The surface this nanobody covered was mostly helical, with a run of small and nonpolar side chains, a few charged residues at its edges, and loops alongside. It belonged to a Roadblock/LAMTOR2 domain-containing protein from Opitutaceae.

Target sequence: MQPDGSVAGEVLGAVIEMPSGGGYDTLAAYADGTARYLNFSGKAIFWDQPDEKIKALCKSLIDSTIPASGAARPRTTLSLPKGDAQVTLLTRSGNYVIVNPPQSVVEAGAALMIEMMNGVKQGKNAPAPKKED

Starting nanobody: QVQLQESGGGLVQPGGSLRLSCAASGRLSNAVYASWFRQAPGKEREFVAVARLSDGRTFYADSVQGRFTVSRDDAKNTVYLQMNSLKPEDTAVYYCAIVVRLSVNNYKQYWGQGTQVTVSA

In silico complex, binder last:
């Protein structure tokens, strides 16, 4: 038996949106080990390079969203949350949002973000490709 | 295929306690989470609590933190929700769910039928 709104099938990524500094911090993690971070001040990390620890943390974040996915709802708008944290599960059948996800999701996101920041300091993430002019 | 049966609901006074049970049958070798959800009349279903089966860690919604405890008996394939210090706001139908991993990021959830908890003077 499957209740209405239940997530099923392959989960391709997770996007956390958290209120911060009068705006929002956004962290997106994908099953292929790529990730995106954008904080409230406009600072960004675009992680595209292969890295086994980053890939494992992306999968850990995705896994952390599953326990509460029974309360997820189809996301029909792109609007930001109204003062609440939320996580969006990206699936082949559509996108589903959990408002106020469990602390485990927040913890997994923090771990990924810290590793992304450390990796940038260590030069492990290649610069964005330059376009010829 | 997994089948789930909740029990232990009922009527209780504010401040009281109840223990809900969720007995699972069928194939559980790939089960990764056991979760509790609740739905009050006219409200959306909300997350209550989860046990991660690999290491036994538990996580709770803010509204129940410190009052509710998830535990399990693996020999009986049963998950419990101990509910203490119950409030009228906890009145709802409580559902258990088991999440099975089908492959690396591919999951399926199985649900029980629900058990009613009513907290009223």
């Amino acid at each position: 038996m499957q209740p209405d709104g239940s997530v099923a099938g392959e989960v391709l990524g997770a996007v956390i949106e958290m209120p911060s500094g009068g705006g929002y911090d956004t962290l997106a993690a994908y099953a292929d080990g790529t990730a995106r971070y954008l904080n409230f001040s406009g600072k960004a990390i675009f992680w595209d390079q292969p890295d086994e620890k980053i890939k494992a943390l992306c999968k850990s974040l995705i896994d952390s969203t599953i326990p509460a996915s029974g309360a997820a709802r189809p996301r029909t708008t792109l609007s930001l949350p109204k003062g609440d944290a939320q996580v969006t599960l990206l699936t082949r059948s559509g996108n589903y949002v959990i408002v106020n996800p469990p602390q485990s999701v927040v913890e997994a996101g923090a771990a990924l973000m810290i590793e992304m920041m450390n990796g940038v300091k260590q030069g492990k993430n290649a610069p964005a490709p330059k376009k010829e002019d | 295929q997994v089948q789930l049966q909740e029990s232990g609901g009922g009527l209780v006074q504010p401040g009281g306690s109840l223990r809900l049970s969720c007995a699972a049958s069928g194939r559980l070798s790939n089960a990764v989470y056991a979760s509790w959800f609740r739905q009050a009349p006219g409200k959306e279903r909300e997350f209550v609590a989860v046990a991660r089966l690999s290491d036994g860690r538990t996580f709770y919604a803010d509204s129940v933190q410190g009052r509710f405890t998830v535990s399990r008996d693996d020999a009986k394939n049963t998950v419990y929700l101990q509910m203490n210090s119950l409030k009228p706001e906890d009145t709802a139908v409580y559902y258990c769910a088991i999440v099975v991993r089908l492959s690396v990021n591919n999951y399926k959830q199985y649900w029980g039928q629900g058990t009613q908890v009513t907290v009223s003077a």

All structures and outcomes here were computed by a prediction model, not measured, and real binding may differ. Residues are numbered sequentially along each chain, not by an antibody scheme. Every substitution was in the nanobody, and each mutant was compared with its parent, the best design up to that point.

The first mutant was Tyr33Leu/Phe59Leu. In CDR1, Tyr33 had hydrogen-bonded to the backbone of target Asp63 and rested against Ile66 and Pro67, while Phe59 in CDR2 touched target Ser104. The prediction was strongly unfavorable. No reliable binding arrangement emerged. Leucine may have been a poor replacement for either ring, but the two effects could not be separated.

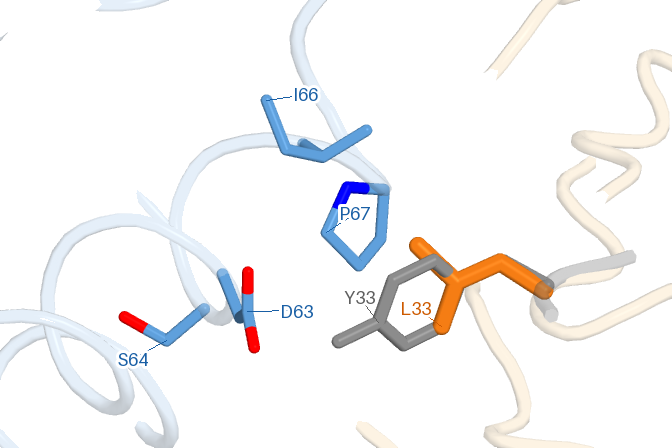
Tyr33Leu laid onto the parent's pose, with the old side chain gray, the new one orange, and target Asp63, Ile66 and Pro67 blue. In every panel, a dashed line is a polar contact in that particular model; the text follows the consensus of the predictions, so the two can differ.

Ser35Tyr changed a CDR1 serine that hydrogen-bonded to the backbone of target Pro67. It was predicted to weaken binding greatly. The model could not place this mutant with confidence, perhaps because a ring would not fit so close to the target's main chain.

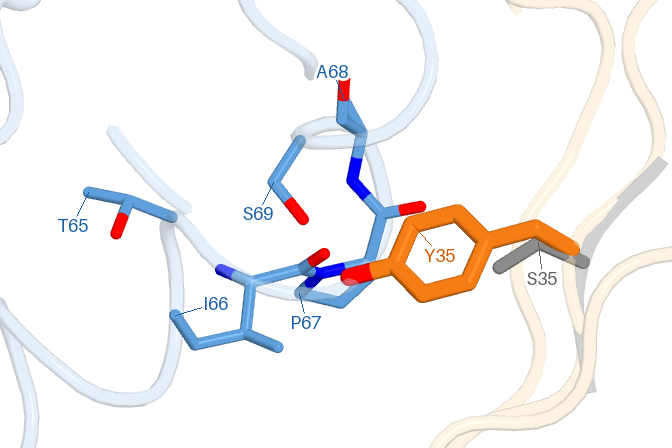
Ser35Tyr overlaid on the parent's pose, beside target Ile66, Pro67 and Ala68.

Tyr107Trp altered a CDR3 residue that lay against target Ile66, hydrogen-bonded to Asp63 and paired backbones with Gly9. Our model estimated that it sharply diminished binding. The mutant's position was uncertain. Tryptophan is aromatic too, but its different shape and lack of a hydroxyl probably suited this site poorly.

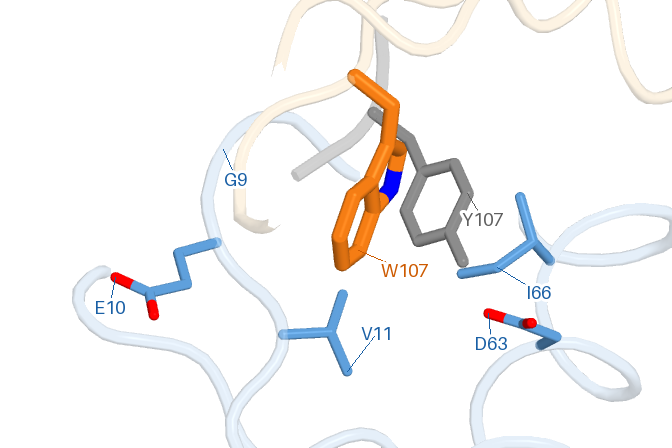
Tyr107Trp overlaid on the parent's pose, near target Gly9, Asp63 and Ile66.

Gln109Ala shortened a CDR3 side chain that hydrogen-bonded to target Ser69. The computed effect was unfavorable. There was no dependable structure to inspect, though the likely cost was that bond, which a methyl group cannot make.

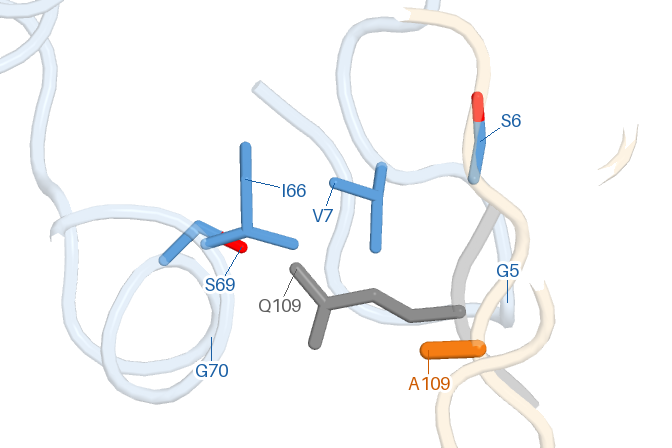
Gln109Ala with target Ile66, Ser69 and Gly70.

Val99Gln/Asn105Tyr changed two CDR3 residues: Val99 touched target Ile66, and Asn105 shared a backbone hydrogen bond with target Val11. Together they strengthened predicted binding, and this mutant became the parent. Both contacts survived, and Tyr105 also settled against target Ala31, Lys59 and Ile62. Nanobody Val104 now reached Lys59, while nanobody Arg45 lost its bond to the backbone of target Asp4. The ring's added packing was a plausible explanation, although neither substitution was tested alone.

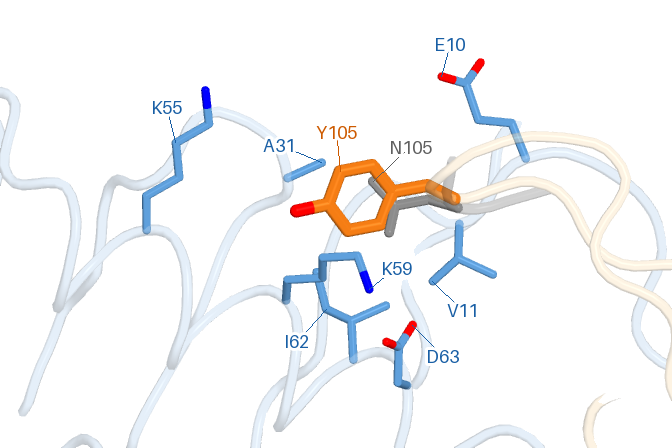
Asn105Tyr among target Val11, Ala31, Lys59 and Ile62.

Tyr105Asp put a short acid in place of that ring against target Ala31, Lys59 and Ile62. By our model's estimate, it diminished binding. Aspartate kept the backbone bond to Val11 and formed a salt bridge with Lys59, and nanobody Arg101 no longer sat close to that lysine's like charge. Better charge pairing apparently did not repay the lost packing.

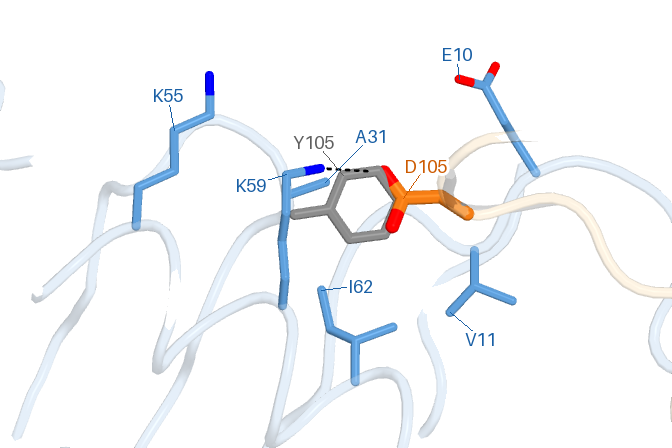
Tyr105Asp with target Val11, Lys59 and Ile62.

Tyr105Arg exchanged the same ring, with its hold on the target helix, for a long positive side chain. The prediction was unfavorable. Arginine formed a salt bridge with target Glu10, bonded to the Val11 backbone and touched Ala31, while nanobody Gln99 gained hydrogen bonds to target Ile66 and Ser69. However, nanobody Tyr33 and Arg101 both lost their bonds to target Asp63, and Val104 left target Lys59. The new polar contacts seemed to be worth less than those given up.

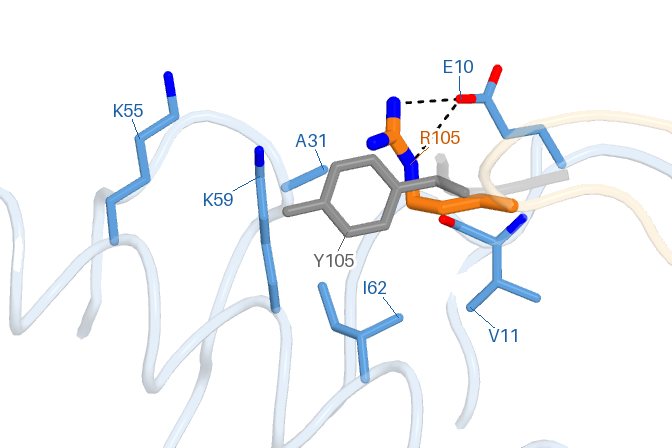
Tyr105Arg with target Glu10, Val11 and Ala31.

Asn106Ile/Tyr107Asn changed neighbors in CDR3. Asn106 had rested on target Gly9 and Glu10, and Tyr107 engaged Asp63 and Ile66. The pair was expected to weaken binding severely. No trustworthy pose resulted. Asparagine was probably too short to do the tyrosine's work, though the isoleucine may have contributed.

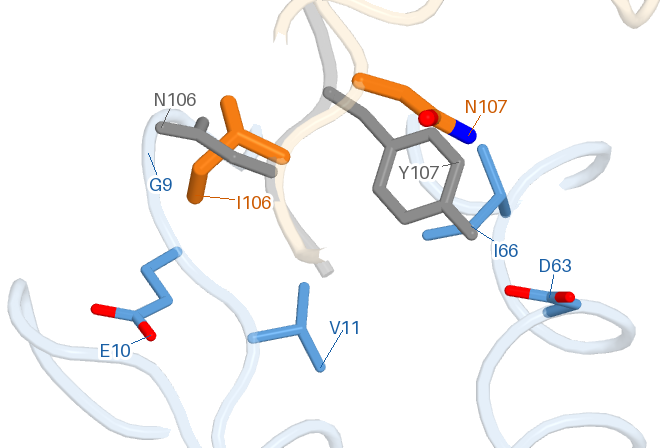
Asn106Ile/Tyr107Asn laid onto the parent's pose, with target Gly9, Glu10, Asp63 and Ile66.

Tyr105Phe removed only the hydroxyl from the ring touching target Ala31, Lys59 and Ile62. Our model estimated a large loss of binding. The nanobody adopted a different pose, with Phe105 against target Val15, Ala28 and Leu90. The hydroxyl may have helped to position the ring, but the parent's contacts did not explain so large an effect.

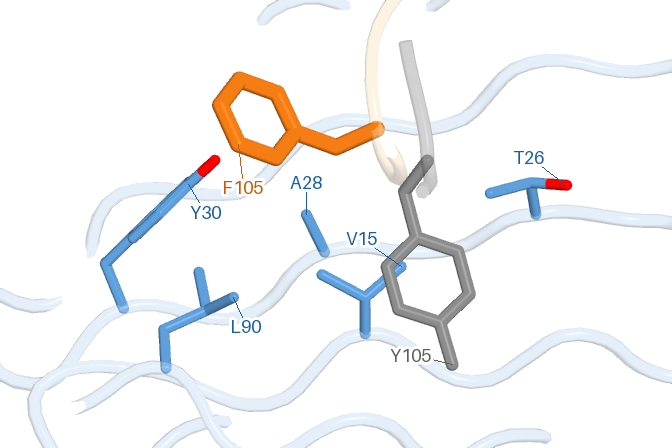
Tyr105Phe, with the parent laid onto the mutant's pose, near target Val15, Ala28 and Leu90.

Asn106Arg/Tyr107Val replaced the asparagine beside target Gly9 and Glu10 and the tyrosine spanning Asp63 and Ile66. The modelled result was highly unfavorable. Arg106 touched only Gly9, forming no salt bridge with Glu10, and Val107 retained Ile66 but lost the bond to Asp63. Nanobody Arg45 regained its bond to target Asp4. Nonpolar contact alone was probably insufficient at position 107, although the arginine could have shared the blame.

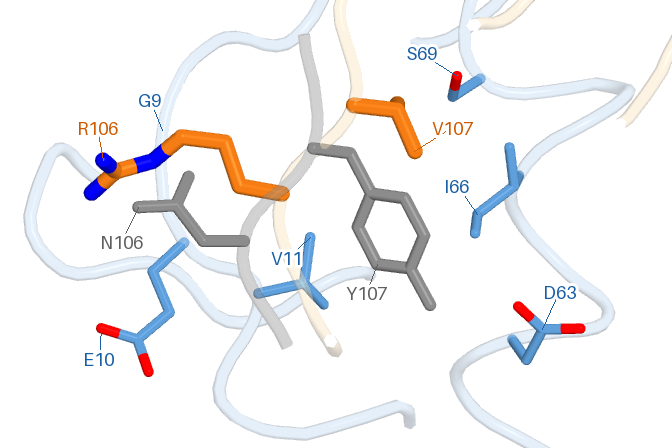
Asn106Arg/Tyr107Val with target Gly9, Glu10, Asp63 and Ile66.

Val104Ser placed a small polar residue in CDR3 where valine had leaned on target Lys59. It was predicted to strengthen binding and was carried forward. The serine only grazed target Lys59 and Asp63, and nanobody Arg45 recovered its hydrogen bond to the backbone of target Asp4. Serine may have been more comfortable beside these charges, but its own contacts offered little explanation.

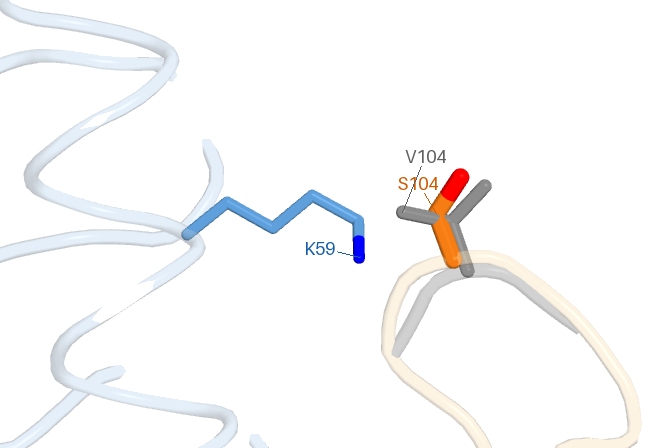
Val104Ser beside target Lys59.

In this parent, Tyr107 contacted target Asp63 and Ile66 and paired backbones with Gly9, and Tyr107Lys swapped its ring for a flexible, positive chain. Our model estimated that this greatly diminished binding. The complex could not be modelled confidently. Lysine could in principle pair with Asp63, but charge seemed no substitute for a rigid ring tipped with a hydroxyl.

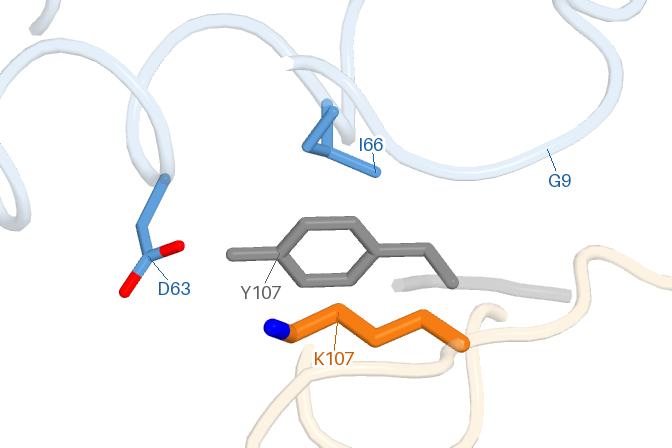
Tyr107Lys with target Gly9, Asp63 and Ile66.

Ser35Ile/Ser104Gly replaced two nanobody serines, the first bonded to the backbone of target Pro67 and the second just brushing Lys59 and Asp63. The predicted effect was very unfavorable. The mutant had no well-defined placement. Crowding and a lost hydrogen bond at position 35 would fit the Ser35Tyr result, though glycine might also have loosened CDR3.

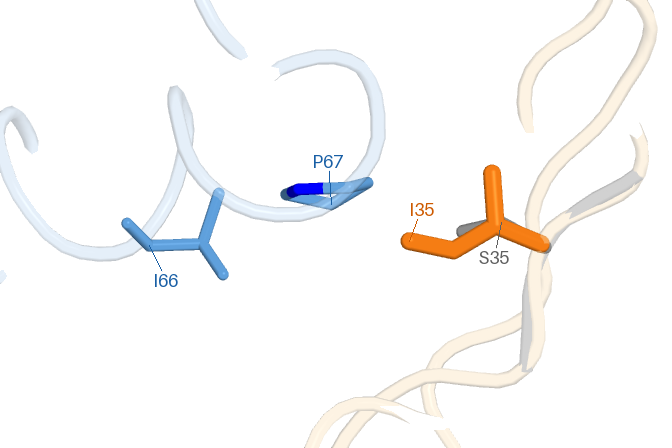
Ser35Ile overlaid on the parent's pose, beside target Ile66 and Pro67.

Val50Tyr enlarged a CDR2 residue that touched only target Pro67. It strengthened computed binding by a wide margin, making this mutant the parent. The tyrosine kept Pro67 and extended to target Pro102 and Ser104, hydrogen-bonding to that serine, while nanobody Phe47 gave up contact with Pro67. The ring probably filled space that valine could not reach, with a partner for its hydroxyl at the far end.

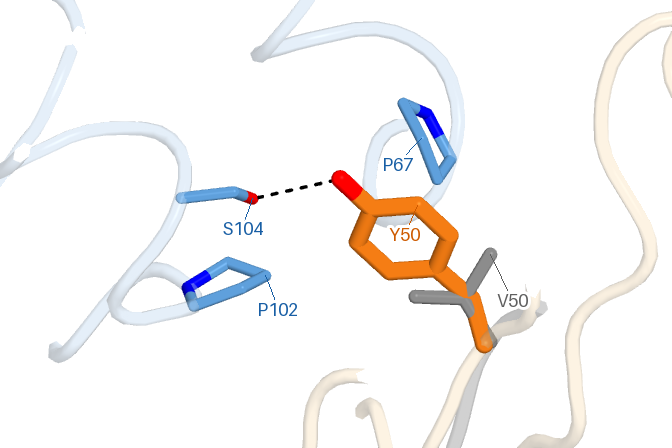
Val50Tyr with target Pro67, Pro102 and Ser104.

Tyr50Gln/Arg101Tyr changed that ring against target Pro67, Pro102 and Ser104, along with a CDR3 arginine that formed a salt bridge with target Asp63 near the like charge of Lys59. Our model estimated a steep fall in binding. It found no convincing pose. Losing the proline packing, the salt bridge or both presumably outweighed any relief from repulsion.

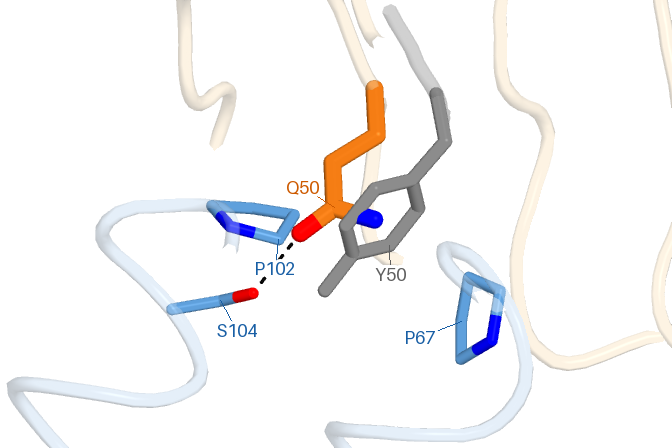
Tyr50Gln with target Pro67, Pro102 and Ser104.

The best design overall was Val50Tyr/Val99Gln/Val104Ser/Asn105Tyr. It had a confidently modelled interface and was predicted to bind far better than the starting nanobody.

Final sequence: QVQLQESGGGLVQPGGSLRLSCAASGRLSNAVYASWFRQAPGKEREFVAYARLSDGRTFYADSVQGRFTVSRDDAKNTVYLQMNSLKPEDTAVYYCAIQVRLSSYNYKQYWGQGTQVTVSA

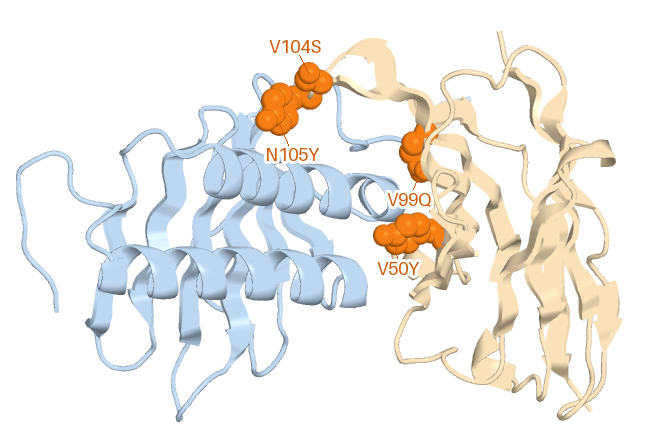
The whole final complex, with the target pale blue, the nanobody pale orange, and side chains that differ from the start as orange spheres.

For this target, the predictions favored tyrosines that combined packing with a hydrogen bond around the helical stretch from Lys59 to Pro67. Nanobody Tyr50, the source of the largest gain, spanned target Pro67 and Pro102 and bonded to target Ser104. Tyr105 covered target Ala31, Lys59 and Ile62, and in the final model also bonded to the Ala31 backbone. Tyr107 and Tyr33 each linked target Asp63 with Ile66.

Around those rings, the favored nanobody had small polar serines at 35 and 104 and a glutamine at 109 to reach target Ser69. It also kept salt bridges from Arg101 and Arg57 to target Asp63 and Glu107, respectively, and framework packing through Phe37, Phe47 and Trp111, although none of these was tested individually.

The predictions argued against bulk at nanobody position 35, against trading the interface tyrosines for charged or smaller residues, and against treating aromatic rings as interchangeable. Even a new salt bridge from position 105 did not make up for the tyrosine it replaced.